# Designing a minibinder against ribosomal protein bL9

A tyrosine sits on a helix of the target, just after a glycine, offering both an aromatic face to lean against and a hydroxyl for hydrogen bonding. The target is large ribosomal subunit protein bL9 from Spirochaetota, possibly just one domain of it, and the binder is a 93-residue helical miniprotein.

Target sequence: MKIILNQDVPNLGEEGDICVVADGYGRNFLLPKKMAIPYSKKNLTLLEKRREEIEKRKEEKRRNAMSLKEKLESEAIVLKMPTGETGKLFGSVTGARIAEELQKRGINVDKKKIAMAEHSIKMVGTYPVKIKLYENETAEVKVVIEKAE

Starting binder: GPLDEEDEEEPEGWEELLEYLEDLVEAYEDDPEGLLAIFPHFLYGYAEEMGPEYERELDEIVRDPDFSVETLVELFRRSPLLLHRFVEWNERQ

Co-folded model of the target and the binder:
Amino acid sequence: MKIILNQDVPNLGEEGDICVVADGYGRNFLLPKKMAIPYSKKNLTLLEKRREEIEKRKEEKRRNAMSLKEKLESEAIVLKMPTGETGKLFGSVTGARIAEELQKRGINVDKKKIAMAEHSIKMVGTYPVKIKLYENETAEVKVVIEKAE
Amino acid sequence: GPLDEEDEEEPEGWEELLEYLEDLVEAYEDDPEGLLAIFPHFLYGYAEEMGPEYERELDEIVRDPDFSVETLVELFRRSPLLLHRFVEWNERQ
């Protein structure tokens, strides 16, 4: 079925996007929860009345993403972690731990947007991490994991 | 049911798939509605490909008053093929 999103929906689209979804997903989830409205001439007319407001919100998101990208790429993230003799961590580093470290630096990043080659890091070293921002913006950050003293 | 038919053989890389699922759940722990958007999006698409009995089972799960993210997480944990297909789908989004 064809629908118009009323809000941002992960892995589907943003407010105002026109999407084609499985009929069951629309009928039993999106429409009853008012996360979307049916695609119709009436609802397209309502969408066009809101389009300028929607684009204004998208432009603000773009500006915030560019500012955040600059902050994230300005320096490496250094984590000092307890390790054994071989450099193996007594735990692991996930996106959540990276988000916590960034928060300590005044940088708020959605941990769901942090992408690593492996879902957790278990050894000391330098690891490239991509942080998905708004639309096509991605910050590439070096995460350096060192033995704690 | 058809969505969670048991598979006695664990696929190669099963621990990595489970870790992927656990990491995803952790990433959304403060936004369970986000996962309730992602999981049904995949599952209804999968059910549409597989047949009406899959959709009927999913409808019963979604309409259950106790429906939650954990319900769907447990479905994936029981279904190695389903979880593998979900991970591939989610990586392409």
């Amino acid at each position: 079925m064809k629908i118009i999103l009323n809000q941002d929906v992960p892995n589907l689209g943003e407010e105002g996007d026109i999407c084609v979804v499985a009929d069951g997903y629309g009928r039993n989830f999106l429409l009853p929860k008012k996360m979307a409205i049916p695609y119709s001439k009436k609802n397209l007319t309502l969408l066009e009345k809101r389009r300028e407001e929607i684009e204004k919100r998208k432009e603000e998101k773009r500006r915030n993403a560019m500012s955040l990208k600059e902050k994230l790429e300005s320096e490496a993230i250094v984590l000092k972690m307890p390790t054994g003799e071989t450099g193996k961590l007594f735990g692991s580093v996930t996106g959540a731990r990276i988000a916590e470290e960034l928060q300590k630096r005044g940088i708020n990043v959605d941990k769901k947007k942090i992408a690593m080659a492996e879902h957790s890091i278990k050894m000391v070293g330098t690891y490239p991490v991509k942080i998905k921002l708004y639309e096509n913006e991605t910050a590439e950050v070096k995460v350096v994991i060192e033995k704690a003293e | 049911g058809p969505l969670d038919e048991e598979d006695e053989e664990e696929p190669e890389g099963w621990e990595e798939l489970l870790e992927y699922l656990e990491d995803l759940v952790e990433a959304y722990e403060d936004d369970p509605e986000g996962l309730l958007a992602i999981f049904p999006h995949f599952l209804y698409g999968y059910a549409e490909e597989m047949g009406p009995e899959y959709e009927r089972e999913l409808d019963e799960i979604v309409r259950d008053p106790d429906f939650s993210v954990e319900t769907l997480v447990e479905l994936f944990r029981r279904s190695p093929l389903l979880l593998h297909r979900f991970v591939e789908w989610n990586e392409r989004q």

Every structure and binding outcome here is a computer prediction, not a measurement. Each step makes substitutions in the reference, the best design so far, and is judged against it.

## Around the target's Tyr25

We begin with Y44E. The binder's Tyr44, on helix 2, lies against the target's Gly24 and Tyr25. With Y44E introduced, predicted affinity falls sharply, and the binder cannot be placed reliably. Glycine leaves room for a broad ring, and a charged glutamate is probably a poor replacement. We keep Tyr44.

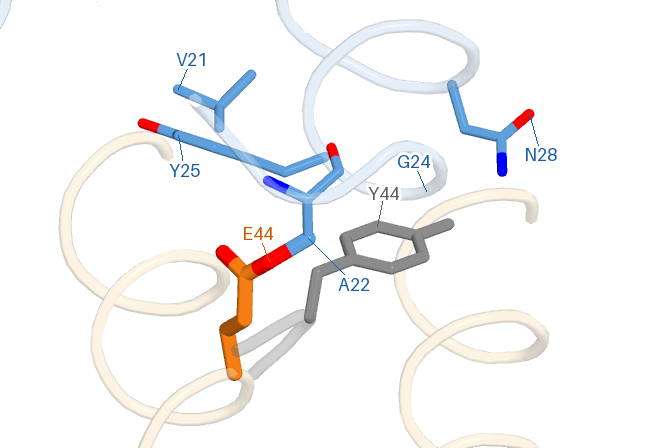
Y44E near the target's Gly24, Tyr25 and Asn28, with the old side chain gray, the new one orange and target residues blue. Throughout, dashed lines are the polar contacts of just the one model drawn; some don't hold up in repeat predictions, and the text doesn't count them.

Y20F removes a hydroxyl from the binder's Tyr20, a helix 1 residue with no consistent target contact. For this variant, binding probably deteriorates. Phe20 makes no consistent contact either, but the binder's His41 loses its hydrogen bond to the target's Asn11 backbone. The contacts do not explain this indirect effect. Tyr20 stays.

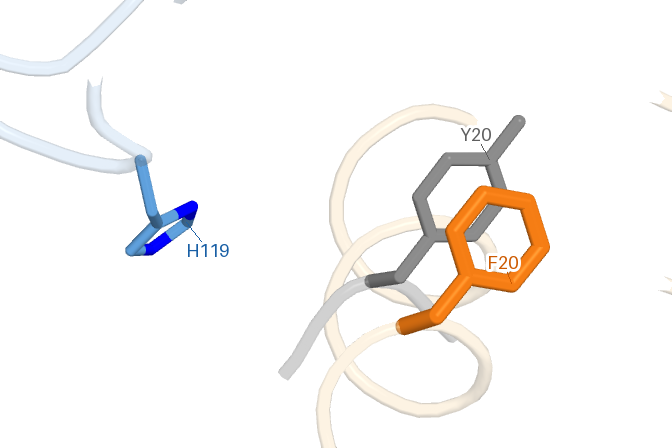
Y20F with the target's His119.

H41Q replaces that helix 2 histidine, which also touches the target's Leu12 and Tyr25. The variant is predicted to outperform the reference and takes its place. Gln41 hydrogen-bonds to the target's Pro10 backbone and rests against Asn11 and Tyr25, while contacts with His119 and Phe29 slip elsewhere. A flexible, neutral amide may fit beside this loop more easily than a ring.

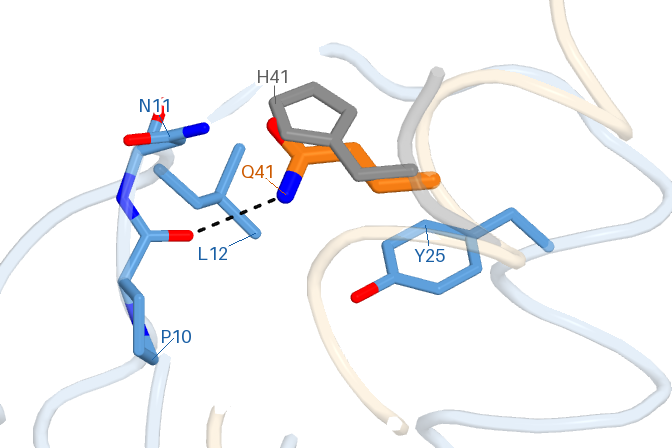
H41Q among the target's Pro10, Asn11, Leu12 and Tyr25.

Q41V swaps the glutamine reaching that loop for a short, branched side chain. Computed affinity drops steeply, and no dependable binding arrangement emerges. Valine lacks the reach and polar tip of glutamine or histidine, which may be why. Gln41 stays.

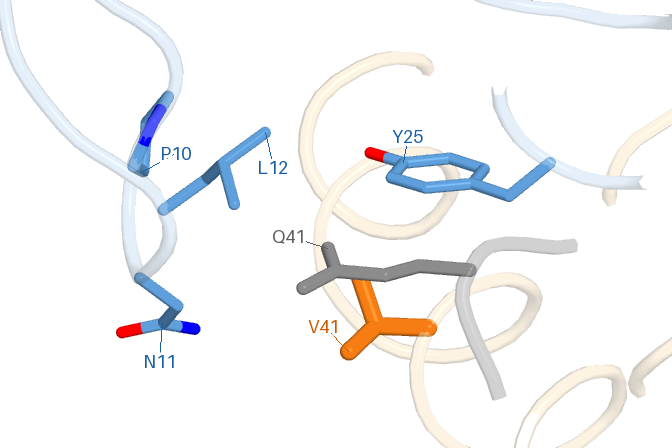
Q41V beside the target's Pro10, Asn11 and Tyr25.

Q41E keeps the shape that fits against the target's Asn11 and Tyr25 but adds a negative charge. Binding probably deteriorates severely, and the pose is again uncertain. Unlike glutamine and histidine, a charged glutamate cannot donate a hydrogen bond to a backbone carbonyl, and it is costly to bury. We keep glutamine.

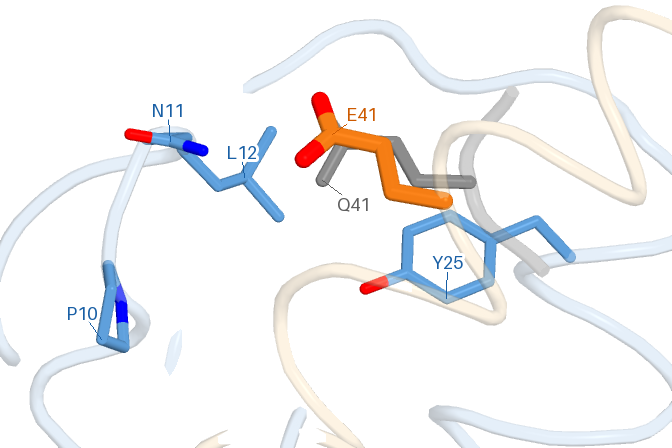
Q41E beside the target's Pro10, Asn11 and Tyr25.

Y44A trims the binder ring covering the target's Gly24 and Tyr25 to a methyl group. The variant is predicted to trail the reference by far, with no trustworthy placement. Alanine is uncharged, so this result and Y44E together suggest that the missing ring matters in itself. Tyr44 remains.

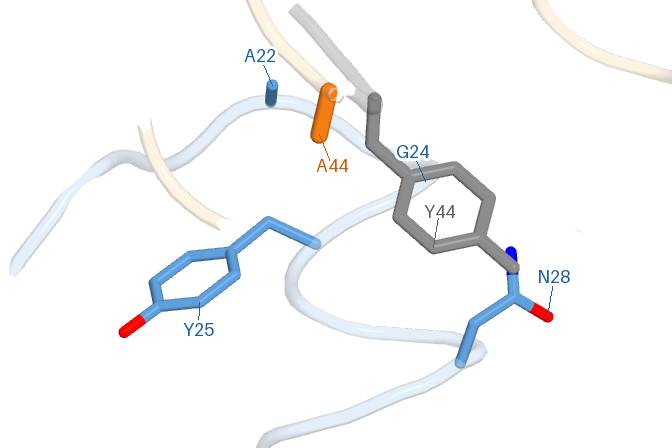
Y44A near the target's Gly24, Tyr25 and Asn28.

## The lysine pair and its surroundings

Y28L changes a tyrosine on the binder's helix 1 that leans on the target's Lys112. Modelled affinity plunges, leaving the binder's position unclear. An aromatic face can accommodate both the carbon chain and the charge of lysine, which leucine presumably cannot match. Tyr28 stays.

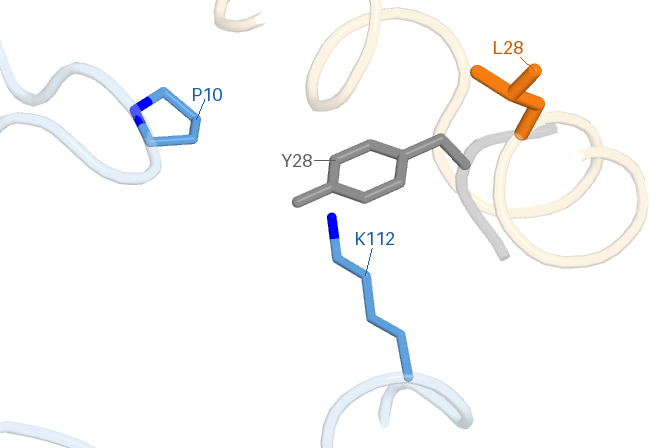
Y28L with the target's Pro10 and Lys112.

E29R reverses the charge of the binder's Glu29, a loop residue salt-bridged to the target's Lys111. Binding probably persists about unchanged. Arg29 only grazes the target's Gln103, the binder's Ala27, Tyr28 and Asp31 all leave Lys112, and its Val62 meets the target's Phe29. The binder seems to shift, perhaps offsetting the losses. We keep Glu29.

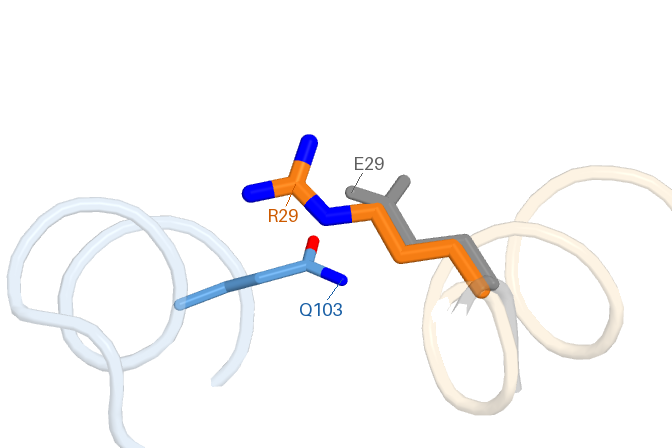
E29R near the target's Gln103, with the old binder overlaid on the new pose.

D23E and P40L come together. The binder's Asp23, on helix 1, now just brushes the target's His119, while its Pro40, on helix 2, touches Tyr25 and Phe29. The pair is predicted to beat the reference, and both are carried forward.

Glu23 hydrogen-bonds to His119 and Leu40 touches the same aromatic rings. The binder's Leu36 and Ala37 gain contact with Phe29, and its Gln41 switches its backbone hydrogen bond from Pro10 to Asn11. Glutamate's reach could help, as could leucine's bulk and better fit in a helix, but their effects cannot be separated.

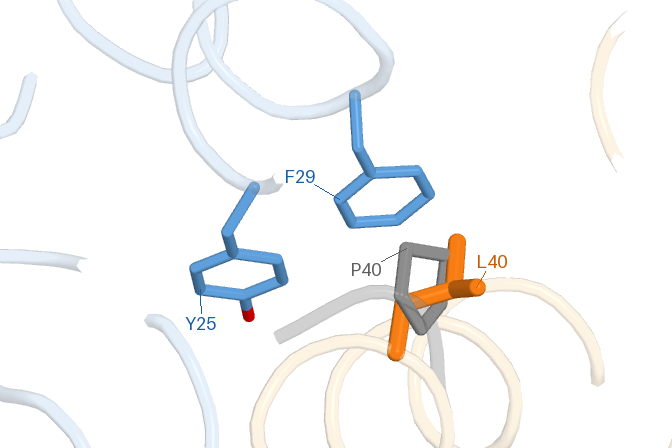
P40L against the target's Tyr25 and Phe29.

Y28W and D59H are also paired. The binder's Tyr28 rests on the target's Lys112, and its Asp59, on helix 3, hydrogen-bonds to the target's Asn28. With both introduced, predicted affinity holds steady. Trp28 keeps Lys112 and reaches Pro10, but His59 only skims Asn28. The binder's Asp31 loses its salt bridge, and its Gln41 leaves Asn11. Gains and losses may cancel, and neither substitution is kept.

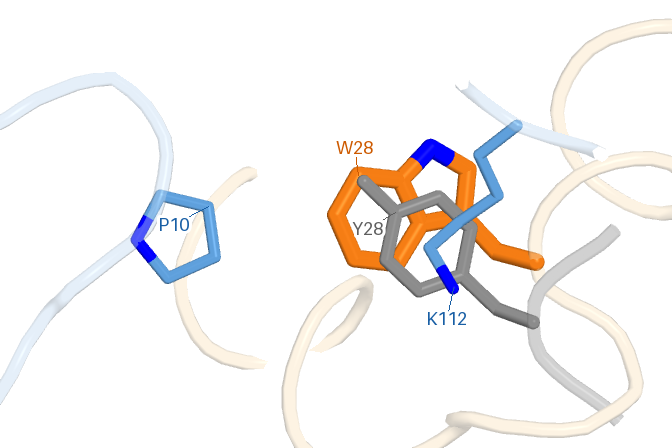
Y28W with the target's Pro10 and Lys112.

A27L enlarges the binder's Ala27, a helix 1 residue touching the target's Lys112. Binding probably improves, making this the new reference. Leu27 spans Lys111 and Lys112, likely nestling against their nonpolar stems. The gain comes even though the binder's Glu23 and Gln41 lose their hydrogen bonds to His119 and Asn11.

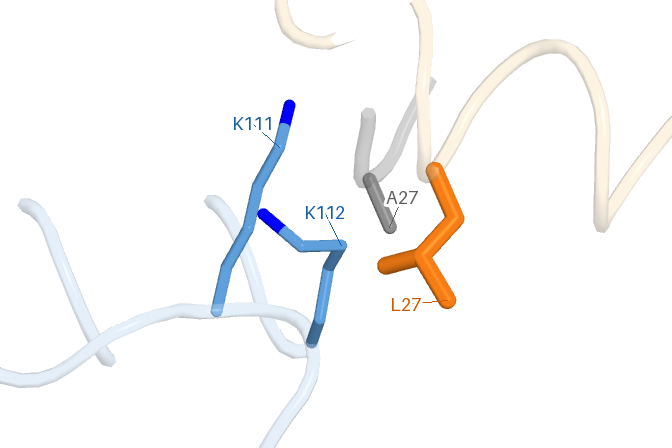
A27L against the target's Lys111 and Lys112.

D31G strips the side chain from the binder's Asp31, a loop residue salt-bridged to the target's Lys112. The variant is predicted to underperform the reference. Gly31 has no lasting target contact, and the binder's Glu29 loses its bridge to Lys111 too. Lost charge and a floppier loop could both contribute. Asp31 stays.

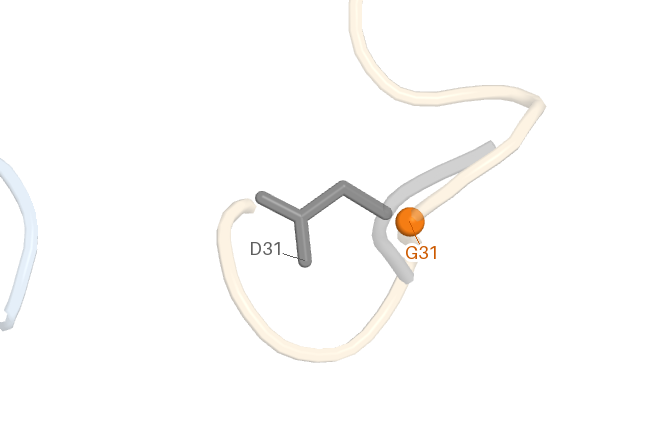
D31G, with the old binder overlaid on the new pose and no target residue near enough to draw.

## The edge near the target's Met35

E33L alters the binder's Glu33, on helix 2, which lightly touches the target's Gln7, Phe29, Lys33 and Met35. Computed affinity stays about level. Leu33 settles against Phe29, Lys33 and Met35, but the added contact seems worth little, perhaps because this edge is exposed to water. We keep Glu33.

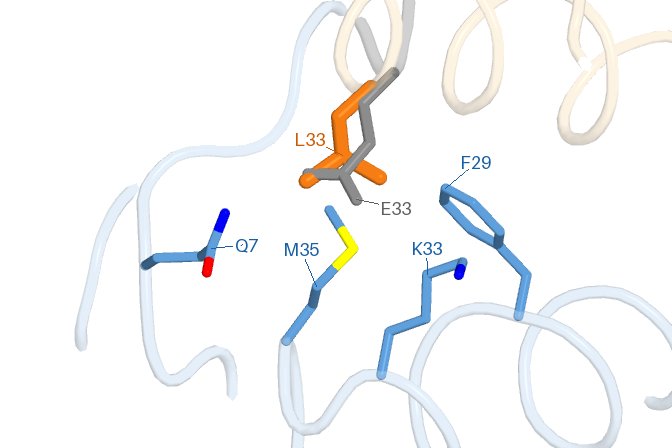
E33L among the target's Gln7, Phe29, Lys33 and Met35.

E33I puts a different hydrophobic shape in place of the same loosely engaged glutamate. Binding probably remains much the same. Ile33 touches only the target's Met35, yet fares like leucine, suggesting a tolerant position. The reference stands.

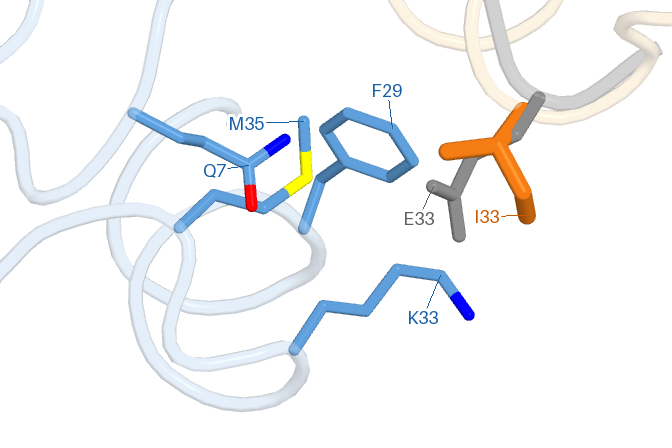
E33I among the target's Gln7, Phe29, Lys33 and Met35.

## Back to the lysines and Tyr25

L27Q and Q41H arrive together. The binder's Leu27 spans the target's Lys111 and Lys112, and its Gln41 rests on Tyr25. The variant is predicted to fall short of the reference, so neither is kept.

Gln27 finds no regular partner, while His41 touches the target's Leu12 and Tyr25. The binder's Ile38 gains contact with Asn11, but its Glu23 leaves His119 and its Glu29 loses the Lys111 bridge. An unfavorable pairing of the binder's Arg63 with the target's Arg27 also disappears. Either substitution could explain the decline, since one gives up nonpolar contact and the other undoes an earlier gain.

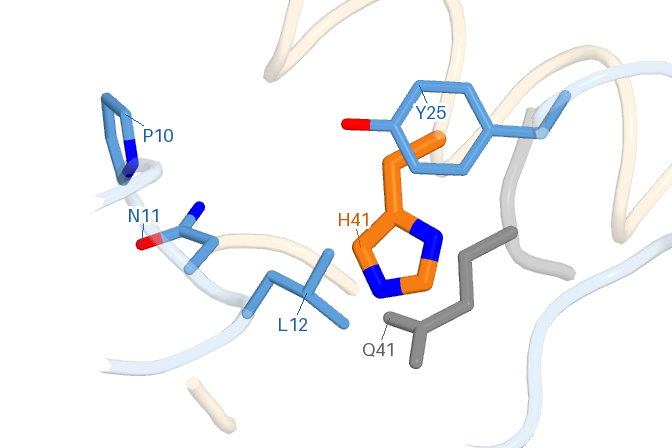
Q41H among the target's Pro10, Asn11, Leu12 and Tyr25.

E29N neutralizes the binder glutamate that bridges to the target's Lys111. Predicted affinity holds steady. Asn29 hydrogen-bonds to the same lysine, and together with E29R this suggests that a negative charge here is dispensable. Glu29 is retained.

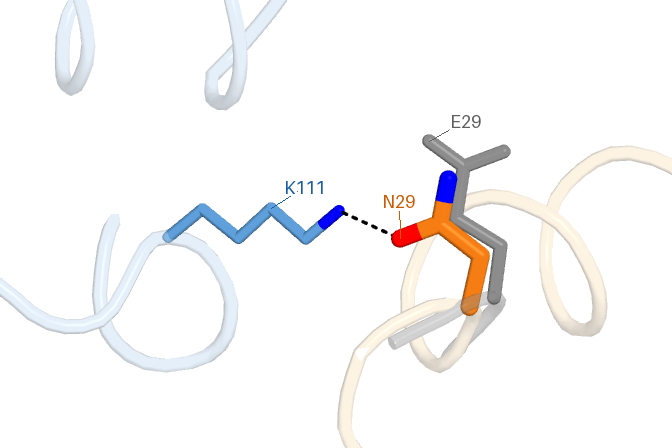
E29N with the target's Lys111.

L27N replaces the binder leucine lying across the target's two lysines with a polar residue of similar size. Binding probably weakens. Asn27 touches Lys112 but not Lys111, much as alanine did, supporting the idea that a larger nonpolar surface helps. Leu27 stays.

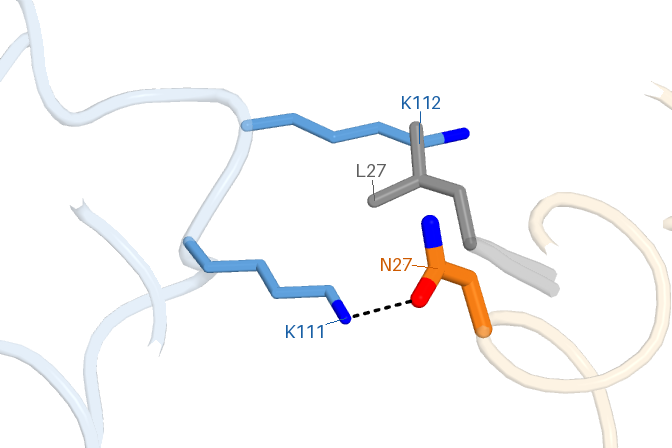
L27N with the target's Lys111 and Lys112.

## What this target wants

The best design carries D23E, A27L, P40L and H41Q. It is predicted to bind far better than the starting binder, with a confidently modelled interface.

Final binder: GPLDEEDEEEPEGWEELLEYLEELVELYEDDPEGLLAIFLQFLYGYAEEMGPEYERELDEIVRDPDFSVETLVELFRRSPLLLHRFVEWNERQ

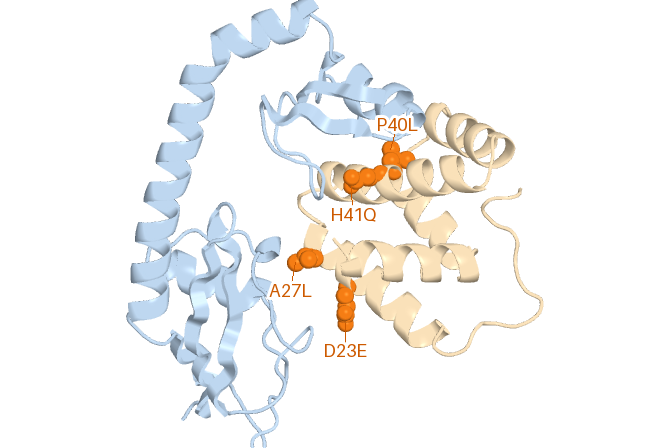
The final complex, with the target pale blue, the binder pale orange and side chains that differ from the start as orange spheres.

Around the target's Gly24, Tyr25 and Phe29, the predictions favor a large ring at binder position 44, where only tyrosine has held up, and a neutral polar side chain at 41, preferably glutamine. They also favor Leu40 and, beside the target's His119, Glu23, though only as a tested pair.

At the target's Lys111 and Lys112, they favor nonpolar bulk at binder position 27, an aromatic ring at 28 and aspartate at 31. Binder positions 29 and 33 tolerate the alternatives tried without gaining from them.

The predictions argue against alanine or glutamate at binder position 44, valine or glutamate at 41, and leucine at 28, all of which carry large penalties. Asparagine at 27, glycine at 31 and phenylalanine at 20 are also disfavored, the last despite making no consistent contact with the target.